Editing an antibody Fv against flagellar protein FliL

Target, FliL from Desulfovibrionaceae (possibly a single domain): MRHATLPRLLAALLVCLLWPQAGHTQADAVVRGGTAVYPGLDVNIADGGRLARLHIAFEAQCVDAPSAQMAASPQTREAILLFLRDKTATELATVPGKRQFKQDLMAVMNKAMGGPRVVRLYFLQLVVL

Starting Fv: VH: EVQLVQSGAEVKKPGSSVKVSCKASGYDFEYAIMHWVRQAPGQGLEWIGEIVARSGRTNYNQKFKDRATLTVDKSTSTAYMELSSLRSEDTAVYYCARYYPEDGDGVGTDIWGQGTLVTVSS VL: DIQMTQSPSSVSASVGDRVTITCKASQGINSDLAWYQQKPGKSPKLLIYAAGKLQSGVPSRFSDSGSGTDFTLTISSLQPEDFATYFCQQDYYGRITFGGGTKVEIK

The two are predicted to dock like this:
Amino acid sequence: MRHATLPRLLAALLVCLLWPQAGHTQADAVVRGGTAVYPGLDVNIADGGRLARLHIAFEAQCVDAPSAQMAASPQTREAILLFLRDKTATELATVPGKRQFKQDLMAVMNKAMGGPRVVRLYFLQLVVL
Amino acid sequence: EVQLVQSGAEVKKPGSSVKVSCKASGYDFEYAIMHWVRQAPGQGLEWIGEIVARSGRTNYNQKFKDRATLTVDKSTSTAYMELSSLRSEDTAVYYCARYYPEDGDGVGTDIWGQGTLVTVSS
Amino acid sequence: DIQMTQSPSSVSASVGDRVTITCKASQGINSDLAWYQQKPGKSPKLLIYAAGKLQSGVPSRFSDSGSGTDFTLTISSLQPEDFATYFCQQDYYGRITFGGGTKVEIK
Repeated sequence: MRHATLPRLLAALLVCLLWPQAGHTQADAVVRGGTAVYPGLDVNIADGGRLARLHIAFEAQCVDAPSAQMAASPQTREAILLFLRDKTATELATVPGKRQFKQDLMAVMNKAMGGPRVVRLYFLQLVVL
Repeated sequence: EVQLVQSGAEVKKPGSSVKVSCKASGYDFEYAIMHWVRQAPGQGLEWIGEIVARSGRTNYNQKFKDRATLTVDKSTSTAYMELSSLRSEDTAVYYCARYYPEDGDGVGTDIWGQGTLVTVSS
Repeated sequence: DIQMTQSPSSVSASVGDRVTITCKASQGINSDLAWYQQKPGKSPKLLIYAAGKLQSGVPSRFSDSGSGTDFTLTISSLQPEDFATYFCQQDYYGRITFGGGTKVEIK
């Protein structure tokens, strides 16, 4: 039994299993000056007894370039994703629900960043499929 | 209480410059954007530009880009608007207006200064 | 830049009337409109922000509606203190544009 071959195959399989899966790719945020750009985030959300897909694309204008780096950080992105997963298709179906969502997203980002460093959100897409 | 207190009225000759001050209090100046807006007598509101207080980054209405200069002094929590090469058409009330993004999407400006009348006459 | 066309330029109305003011954007701005009230000799006062949120202390007789390019401010029952000039405002990446204003006058 060849010990070195078996550990390397298991390690390679684990790395392949841990690497990005098809259909779960989240686009990285891009920083441009004082703005963090999220070109696309996708999450499954509840729609009664079914799942829907929430897709958002937005830009977060920040107070300075270091703040934009924080807004684009993995820590802030994880806070955004957790917030998105907590939404339902029903609450996003109405104009008041979309307004509250935009406000809440900005608050989630600023809480994750430890202060009001995001000053504006500009949504390019906010779609429930 | 949040306040924006502007400098007093000015009378200027054509071709000169004016610098209007806007002193802020009651909030964290570095986390806000200051807008400058003017209103000619009997007319509507006209946006001049904005300044991000923390970075000093500016964005100007193209109409004013060559004549307006926005600055801040973070140590005194004061914003300034300077307008050069004054003409009689620049006679207006000049306002500073705060945009502060606390817990909102921040489309509107919630606090305005009292306004500064600038009169340009020969 | 986005142009805001506000109409009417003035309206004569009586106390108790329903008043409707419209703003039309030159391109879609997708919900984020603010409305201001201005009385003579005073600074503008924010009424509605985030396309439908009333500023603190603003009476519930003020409401807005619309999306895309067409937006409406409604005063459901006009009061004496509502005689003023009203402006809409949009924000495109920090670049502000105002409507031309609507003067609401006593009939």

The site combined a strand surface carrying Val119, Arg120 and Tyr122, a helical face including Arg99, Gln103 and Met106, and loops bearing Val63, Asp64 and Pro116. Antibody residues are marked HC (heavy chain) or LC (light chain) and numbered sequentially along each chain; unmarked residues belong to FliL.

All structures and shifts in binding were computed, and none was checked by experiment. Each candidate was built from and compared with the baseline, the best design up to that point.

1. HC V52S with HC G104A came out far behind the starting design in the prediction. HC Val52 had rested against Val63, while HC Gly104 had grazed Gln103 and Met106. The candidate could not be placed reliably on FliL. Serine may have weakened a hydrophobic contact, or alanine may have strained a loop that needed glycine.

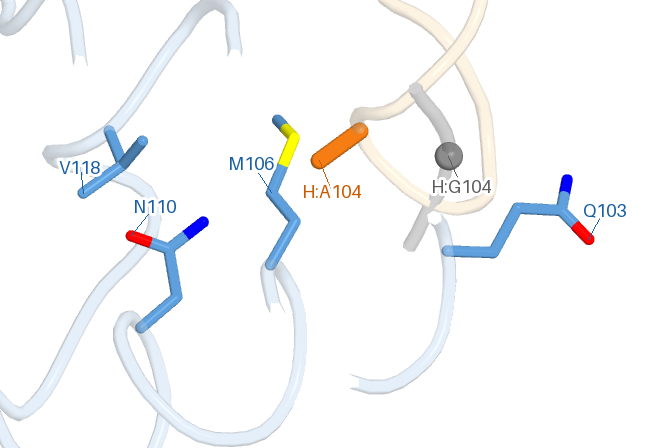
HC G104A is overlaid on the earlier pose near FliL Gln103 and Met106, with the old side chain gray, the new one orange and target residues blue. In every panel, a dashed line is a polar contact in that particular model; the text follows the consensus of the predictions, so the two can differ.

2. With HC P101L and LC G94D, the Fv was much less likely to bind, by the model. HC Pro101 had packed against Met106 and Val119, and the LC Gly94 backbone had hydrogen-bonded to Tyr122. No dependable pose emerged. Proline and glycine both have unusual backbone preferences, so either replacement could have reshaped a contact loop.

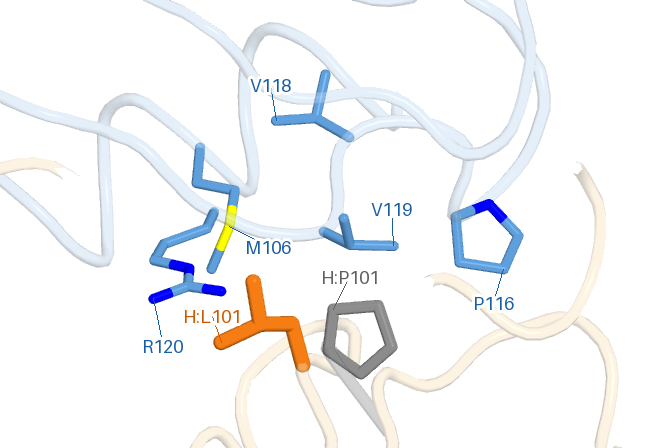
HC P101L is shown with FliL Met106, Pro116 and Val119.

3. HC E30D plus LC D91I scored below the baseline. HC Glu30 had only brushed Val63, whereas LC Asp91 had formed a salt bridge with Arg120 and a hydrogen bond to Tyr122. The new contacts were uncertain, but an isoleucine side chain can supply neither polar interaction, making it the likelier cause.

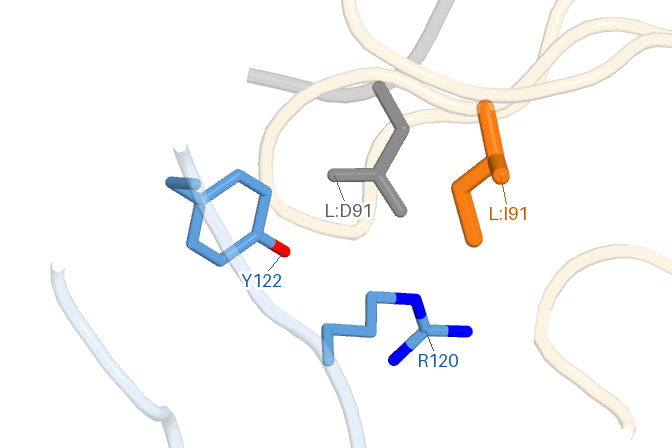
LC D91I is shown with FliL Arg120 and Tyr122.

4. HC A32S and LC K53N came out ahead in the prediction, and both were carried forward. HC position 32 made no lasting contact before or after. LC Lys53 had hydrogen-bonded to Gln103; LC Asn53 instead lay against Arg99 and hydrogen-bonded to it. Elsewhere, HC Ser55 gained a backbone-to-backbone hydrogen bond with Val63. A neutral amide plausibly suited the surroundings of Arg99 better than another positive charge, although neither edit was tested alone.

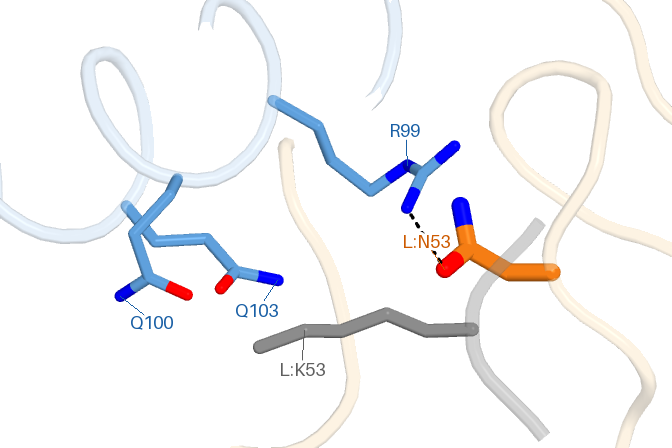
LC K53N is shown with FliL Arg99, Gln100 and Gln103.

5. The pair HC Y31I and HC P101V scored far below the new baseline. There, HC Tyr31 had packed against Val63 and the stretch from Pro116 to Val119, hydrogen-bonding to Asn110 and the Val118 backbone. HC Pro101 had still covered Met106 and Val119. The candidate had no trustworthy pose. Losing the tyrosine's broad ring and hydroxyl, the proline's rigidity, or both could have accounted for the drop.

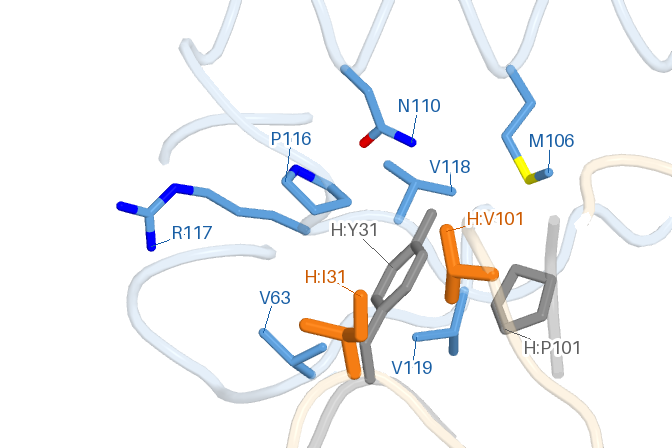
HC Y31I and HC P101V are shown with FliL Val63, Met106, Asn110 and Pro116 through Val119.

6. By the model, HC D103E with LC N30D was more likely to bind, and this candidate became the baseline. HC Asp103 had lacked a steady contact, and the longer glutamate only just reached Gln103. LC Asn30 had skimmed Phe123, whereas LC Asp30 formed a salt bridge with Lys102. That charge pair was the most plausible source of the gain, which came even though HC Tyr31 lost its packing against Val63.

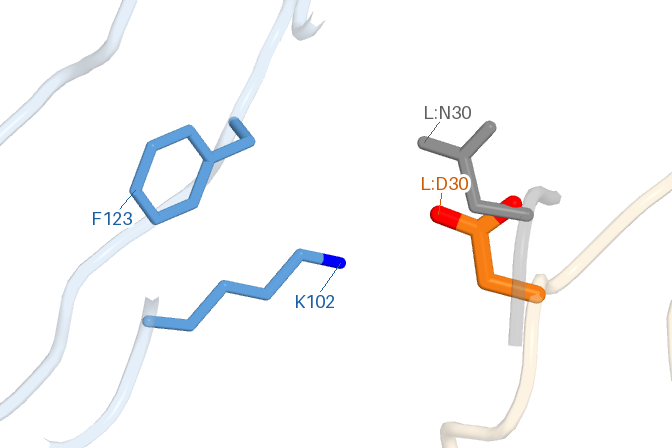
LC N30D is shown with FliL Lys102 and Phe123.

7. HC I33L and HC D105G came out behind in the prediction. HC Ile33 had packed against Val119 and Arg120, but leucine kept only Val119. HC position 105 stayed peripheral, trading faint contact with Arg99 and Gln103 for faint contact with Gln103 and Met106. LC Ser67 gained packing against Val95, while HC Tyr31 lost it against Val118. Isoleucine's branching may have fitted the strand better than leucine's.

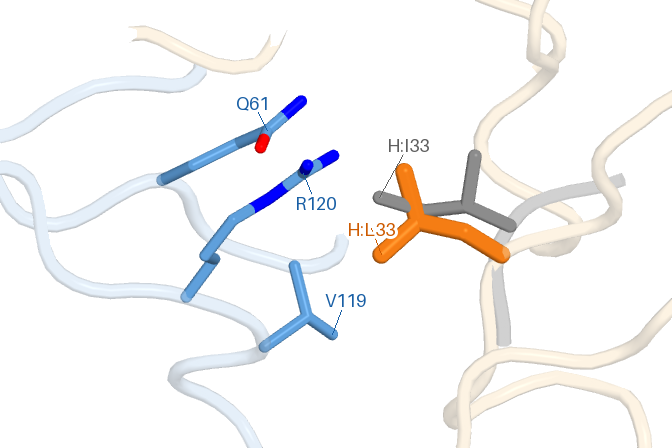
HC I33L is shown with FliL Gln61, Val119 and Arg120.

8. HC Y99A combined with HC D105G scored above the baseline, and both edits were kept. HC Tyr99 had hydrogen-bonded to the Val119 backbone and leaned on Arg120; alanine held no steady contact. HC Gly105 lightly touched Gln103, Met106 and Ala107. The pose shifted, bringing HC Tyr31 onto Val63, HC Pro101 onto Pro116 and HC Val107 onto Met106. In exchange, HC Tyr31 gave up its hydrogen bonds to Asn110 and Val118 and its packing against the latter. Removing bulk may have let the Fv settle into better hydrophobic contact. Since HC D105G had also appeared in the previous candidate, it did not guarantee a gain.

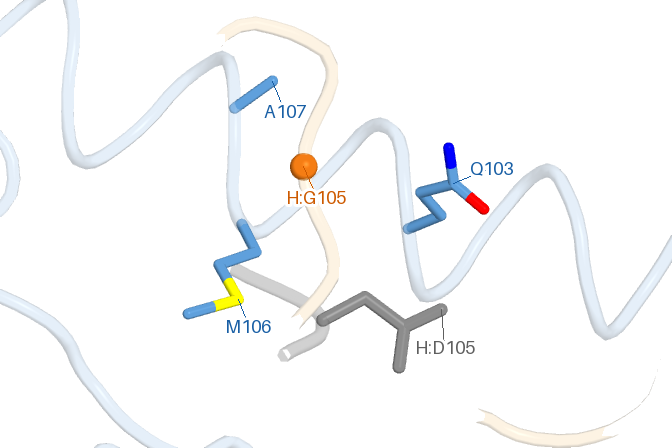
HC D105G is shown near FliL Gln103, Met106 and Ala107, with the old binder overlaid on the new pose.

9. The prediction put HC S55R with HC G104Y far behind. HC Ser55 had sat against Asp64, and the HC Gly104 backbone had by now formed a hydrogen bond to Gln103. Arginine could in principle have paired with Asp64, but no reliable pose was found. Either large side chain may have crowded a position suited to a small one.

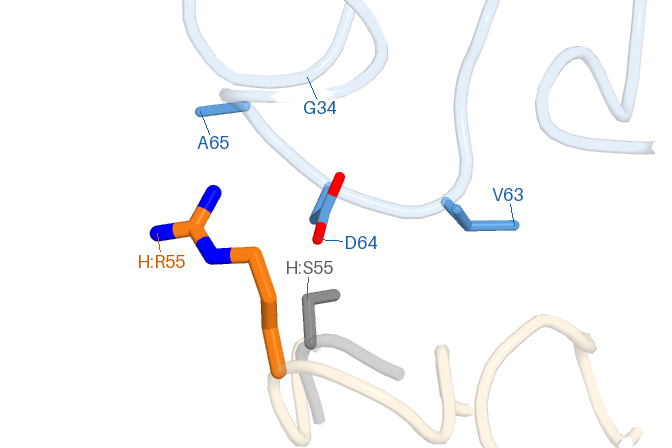
HC S55R is overlaid on the earlier pose near FliL Gly34, Val63 and Asp64.

10. HC E50Q plus LC S31E left the Fv less likely to bind, by the model. HC Glu50 had formed a salt bridge with Arg120, while neutral glutamine merely brushed Gln61. LC Ser31 had grazed Arg99; glutamate there packed against Val95 and paired with Lys102. Arg120 gained a salt bridge from LC Asp32 and a backbone hydrogen bond from LC Asp91, and LC Tyr93 reached Leu124. However, HC Pro101 lost Pro116, and HC Val107 lost Met106 and Val119. The added LC contacts apparently could not repay the HC losses.

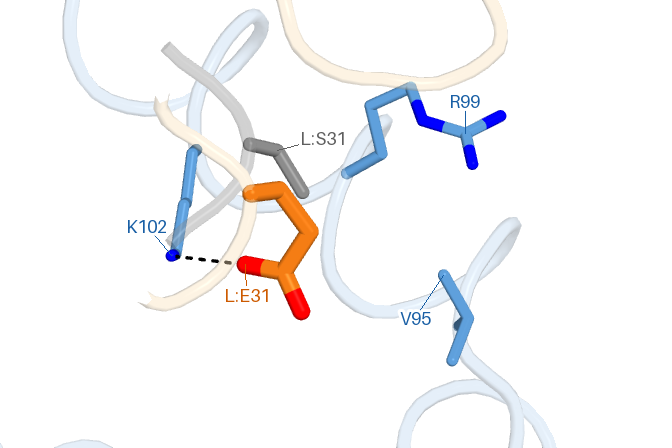
LC S31E is shown with FliL Val95, Arg99 and Lys102.

11. HC I33H and LC Y93L scored far below the baseline. HC Ile33 had rested on Val119, and LC Tyr93 had engaged Tyr122 through packing and a backbone hydrogen bond. The new arrangement was unresolved. A polar histidine may have matched Val119 poorly, and leucine lacked the flat ring that probably suited Tyr122.

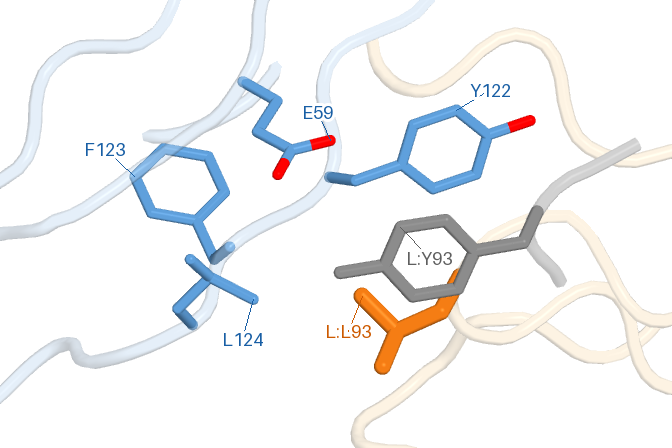
LC Y93L is shown with FliL Glu59, Tyr122 and Leu124.

12. HC V107I with LC Y92V came out far behind in the prediction. HC Val107 had packed against Met106 and Val119, but isoleucine only skimmed Arg120. LC position 92 touched Tyr122 lightly both before and after. One extra carbon may have spoiled a close hydrophobic fit, though LC Tyr92 could also have supported its own loop in ways the contacts did not reveal.

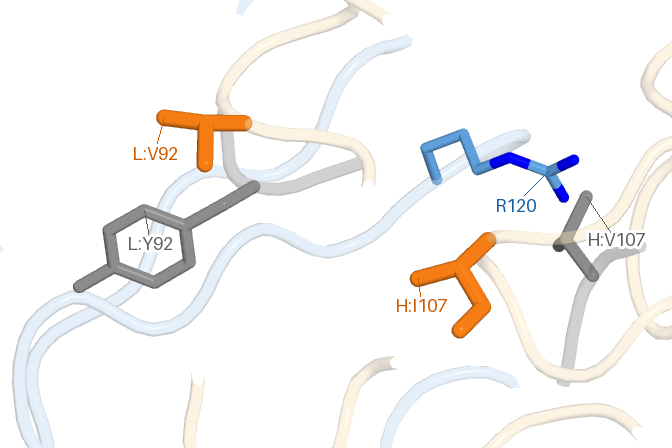
HC V107I and LC Y92V are shown near FliL Arg120, with the old binder overlaid on the new pose.

13. The candidate carrying HC G106F and LC D91S was much less likely to bind, by the model. At HC position 106, the added ring merely exchanged slight contact with Gln103 and Met106 for slight contact with Val119. LC Asp91 had packed and formed a salt bridge with Arg120; serine only grazed Tyr122. HC Val107 also lost its packing, and LC Gly66 its backbone hydrogen bond to Arg99. Both the missing charge and the added bulk were plausible causes.

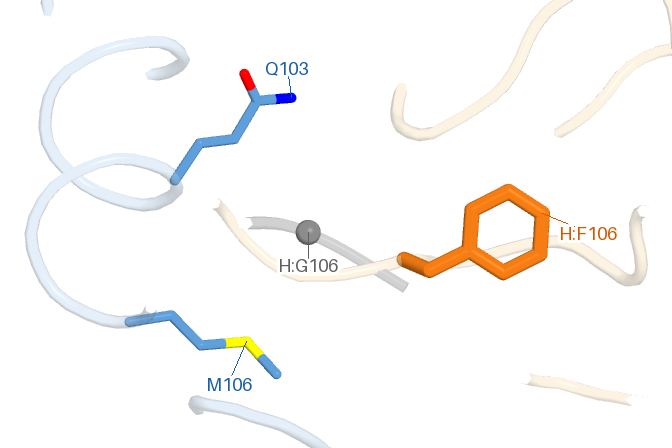
HC G106F is shown with FliL Gln103 and Met106.

14. HC G104I together with HC V107F scored below the baseline. At HC position 104, the backbone hydrogen bond to Gln103 dwindled to a light touch. HC Phe107 lay against Arg120 instead of Met106 and Val119. LC Tyr93 gained Leu124, but HC Pro101 lost Pro116. The larger side chains seemed to displace the loop from its hydrophobic patch.

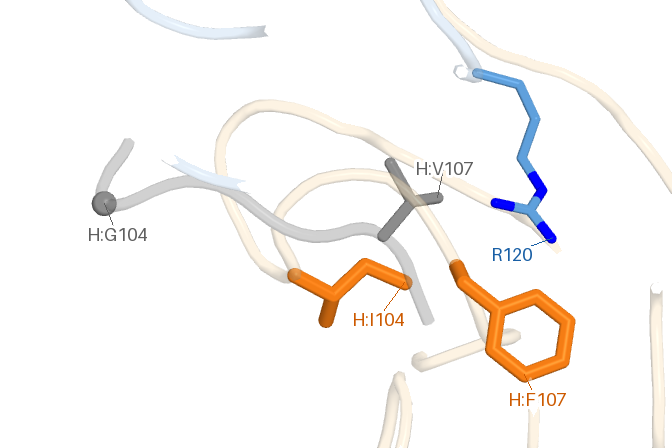
HC V107F and HC G104I are shown near FliL Arg120, with the old binder overlaid on the new pose.

The best design was candidate 8, which carried HC A32S, Y99A, D103E and D105G, along with LC N30D and K53N. It came out far ahead of the start in the prediction, and its interface was modelled with moderate confidence.

Final Fv: VH: EVQLVQSGAEVKKPGSSVKVSCKASGYDFEYSIMHWVRQAPGQGLEWIGEIVARSGRTNYNQKFKDRATLTVDKSTSTAYMELSSLRSEDTAVYYCARAYPEEGGGVGTDIWGQGTLVTVSS VL: DIQMTQSPSSVSASVGDRVTITCKASQGIDSDLAWYQQKPGKSPKLLIYAAGNLQSGVPSRFSDSGSGTDFTLTISSLQPEDFATYFCQQDYYGRITFGGGTKVEIK

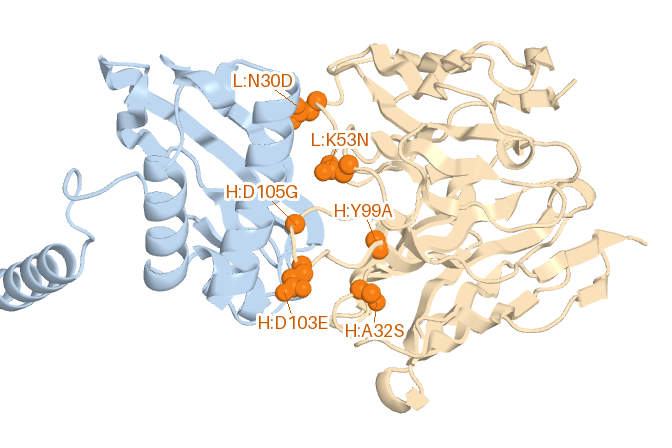
The final complex is shown with FliL pale blue, the Fv pale orange and side chains that differ from the start as orange spheres.

Overall, the predictions favored acidic partners for FliL's basic residues: HC Glu50 and LC Asp91 for Arg120, and LC Asp30 for Lys102. Arg99 paired with the unedited framework residue LC Asp64, while neutral LC Asn53 ended up hydrogen-bonded to Gln103. They also favored compact hydrophobic side chains, with HC Pro101 and HC Val107 on Met106 and Val119, HC Ile33 on Val119, and HC Val52 on Val63. Aromatic rings completed the interface, with HC Tyr31 against Val63, Pro116 and Arg117, and LC Tyr93 against Tyr122.

Because edits came in pairs, each positional preference remained an inference. With that caution, the predictions favored small residues at HC positions 99 and 105 in combination, and glycine at HC 104, HC 106 and LC 94. They disfavored neutralizing the partners of Arg120, replacing HC Pro101, enlarging HC Val107, or adding salt bridges at the expense of the packing around Met106 and Val119.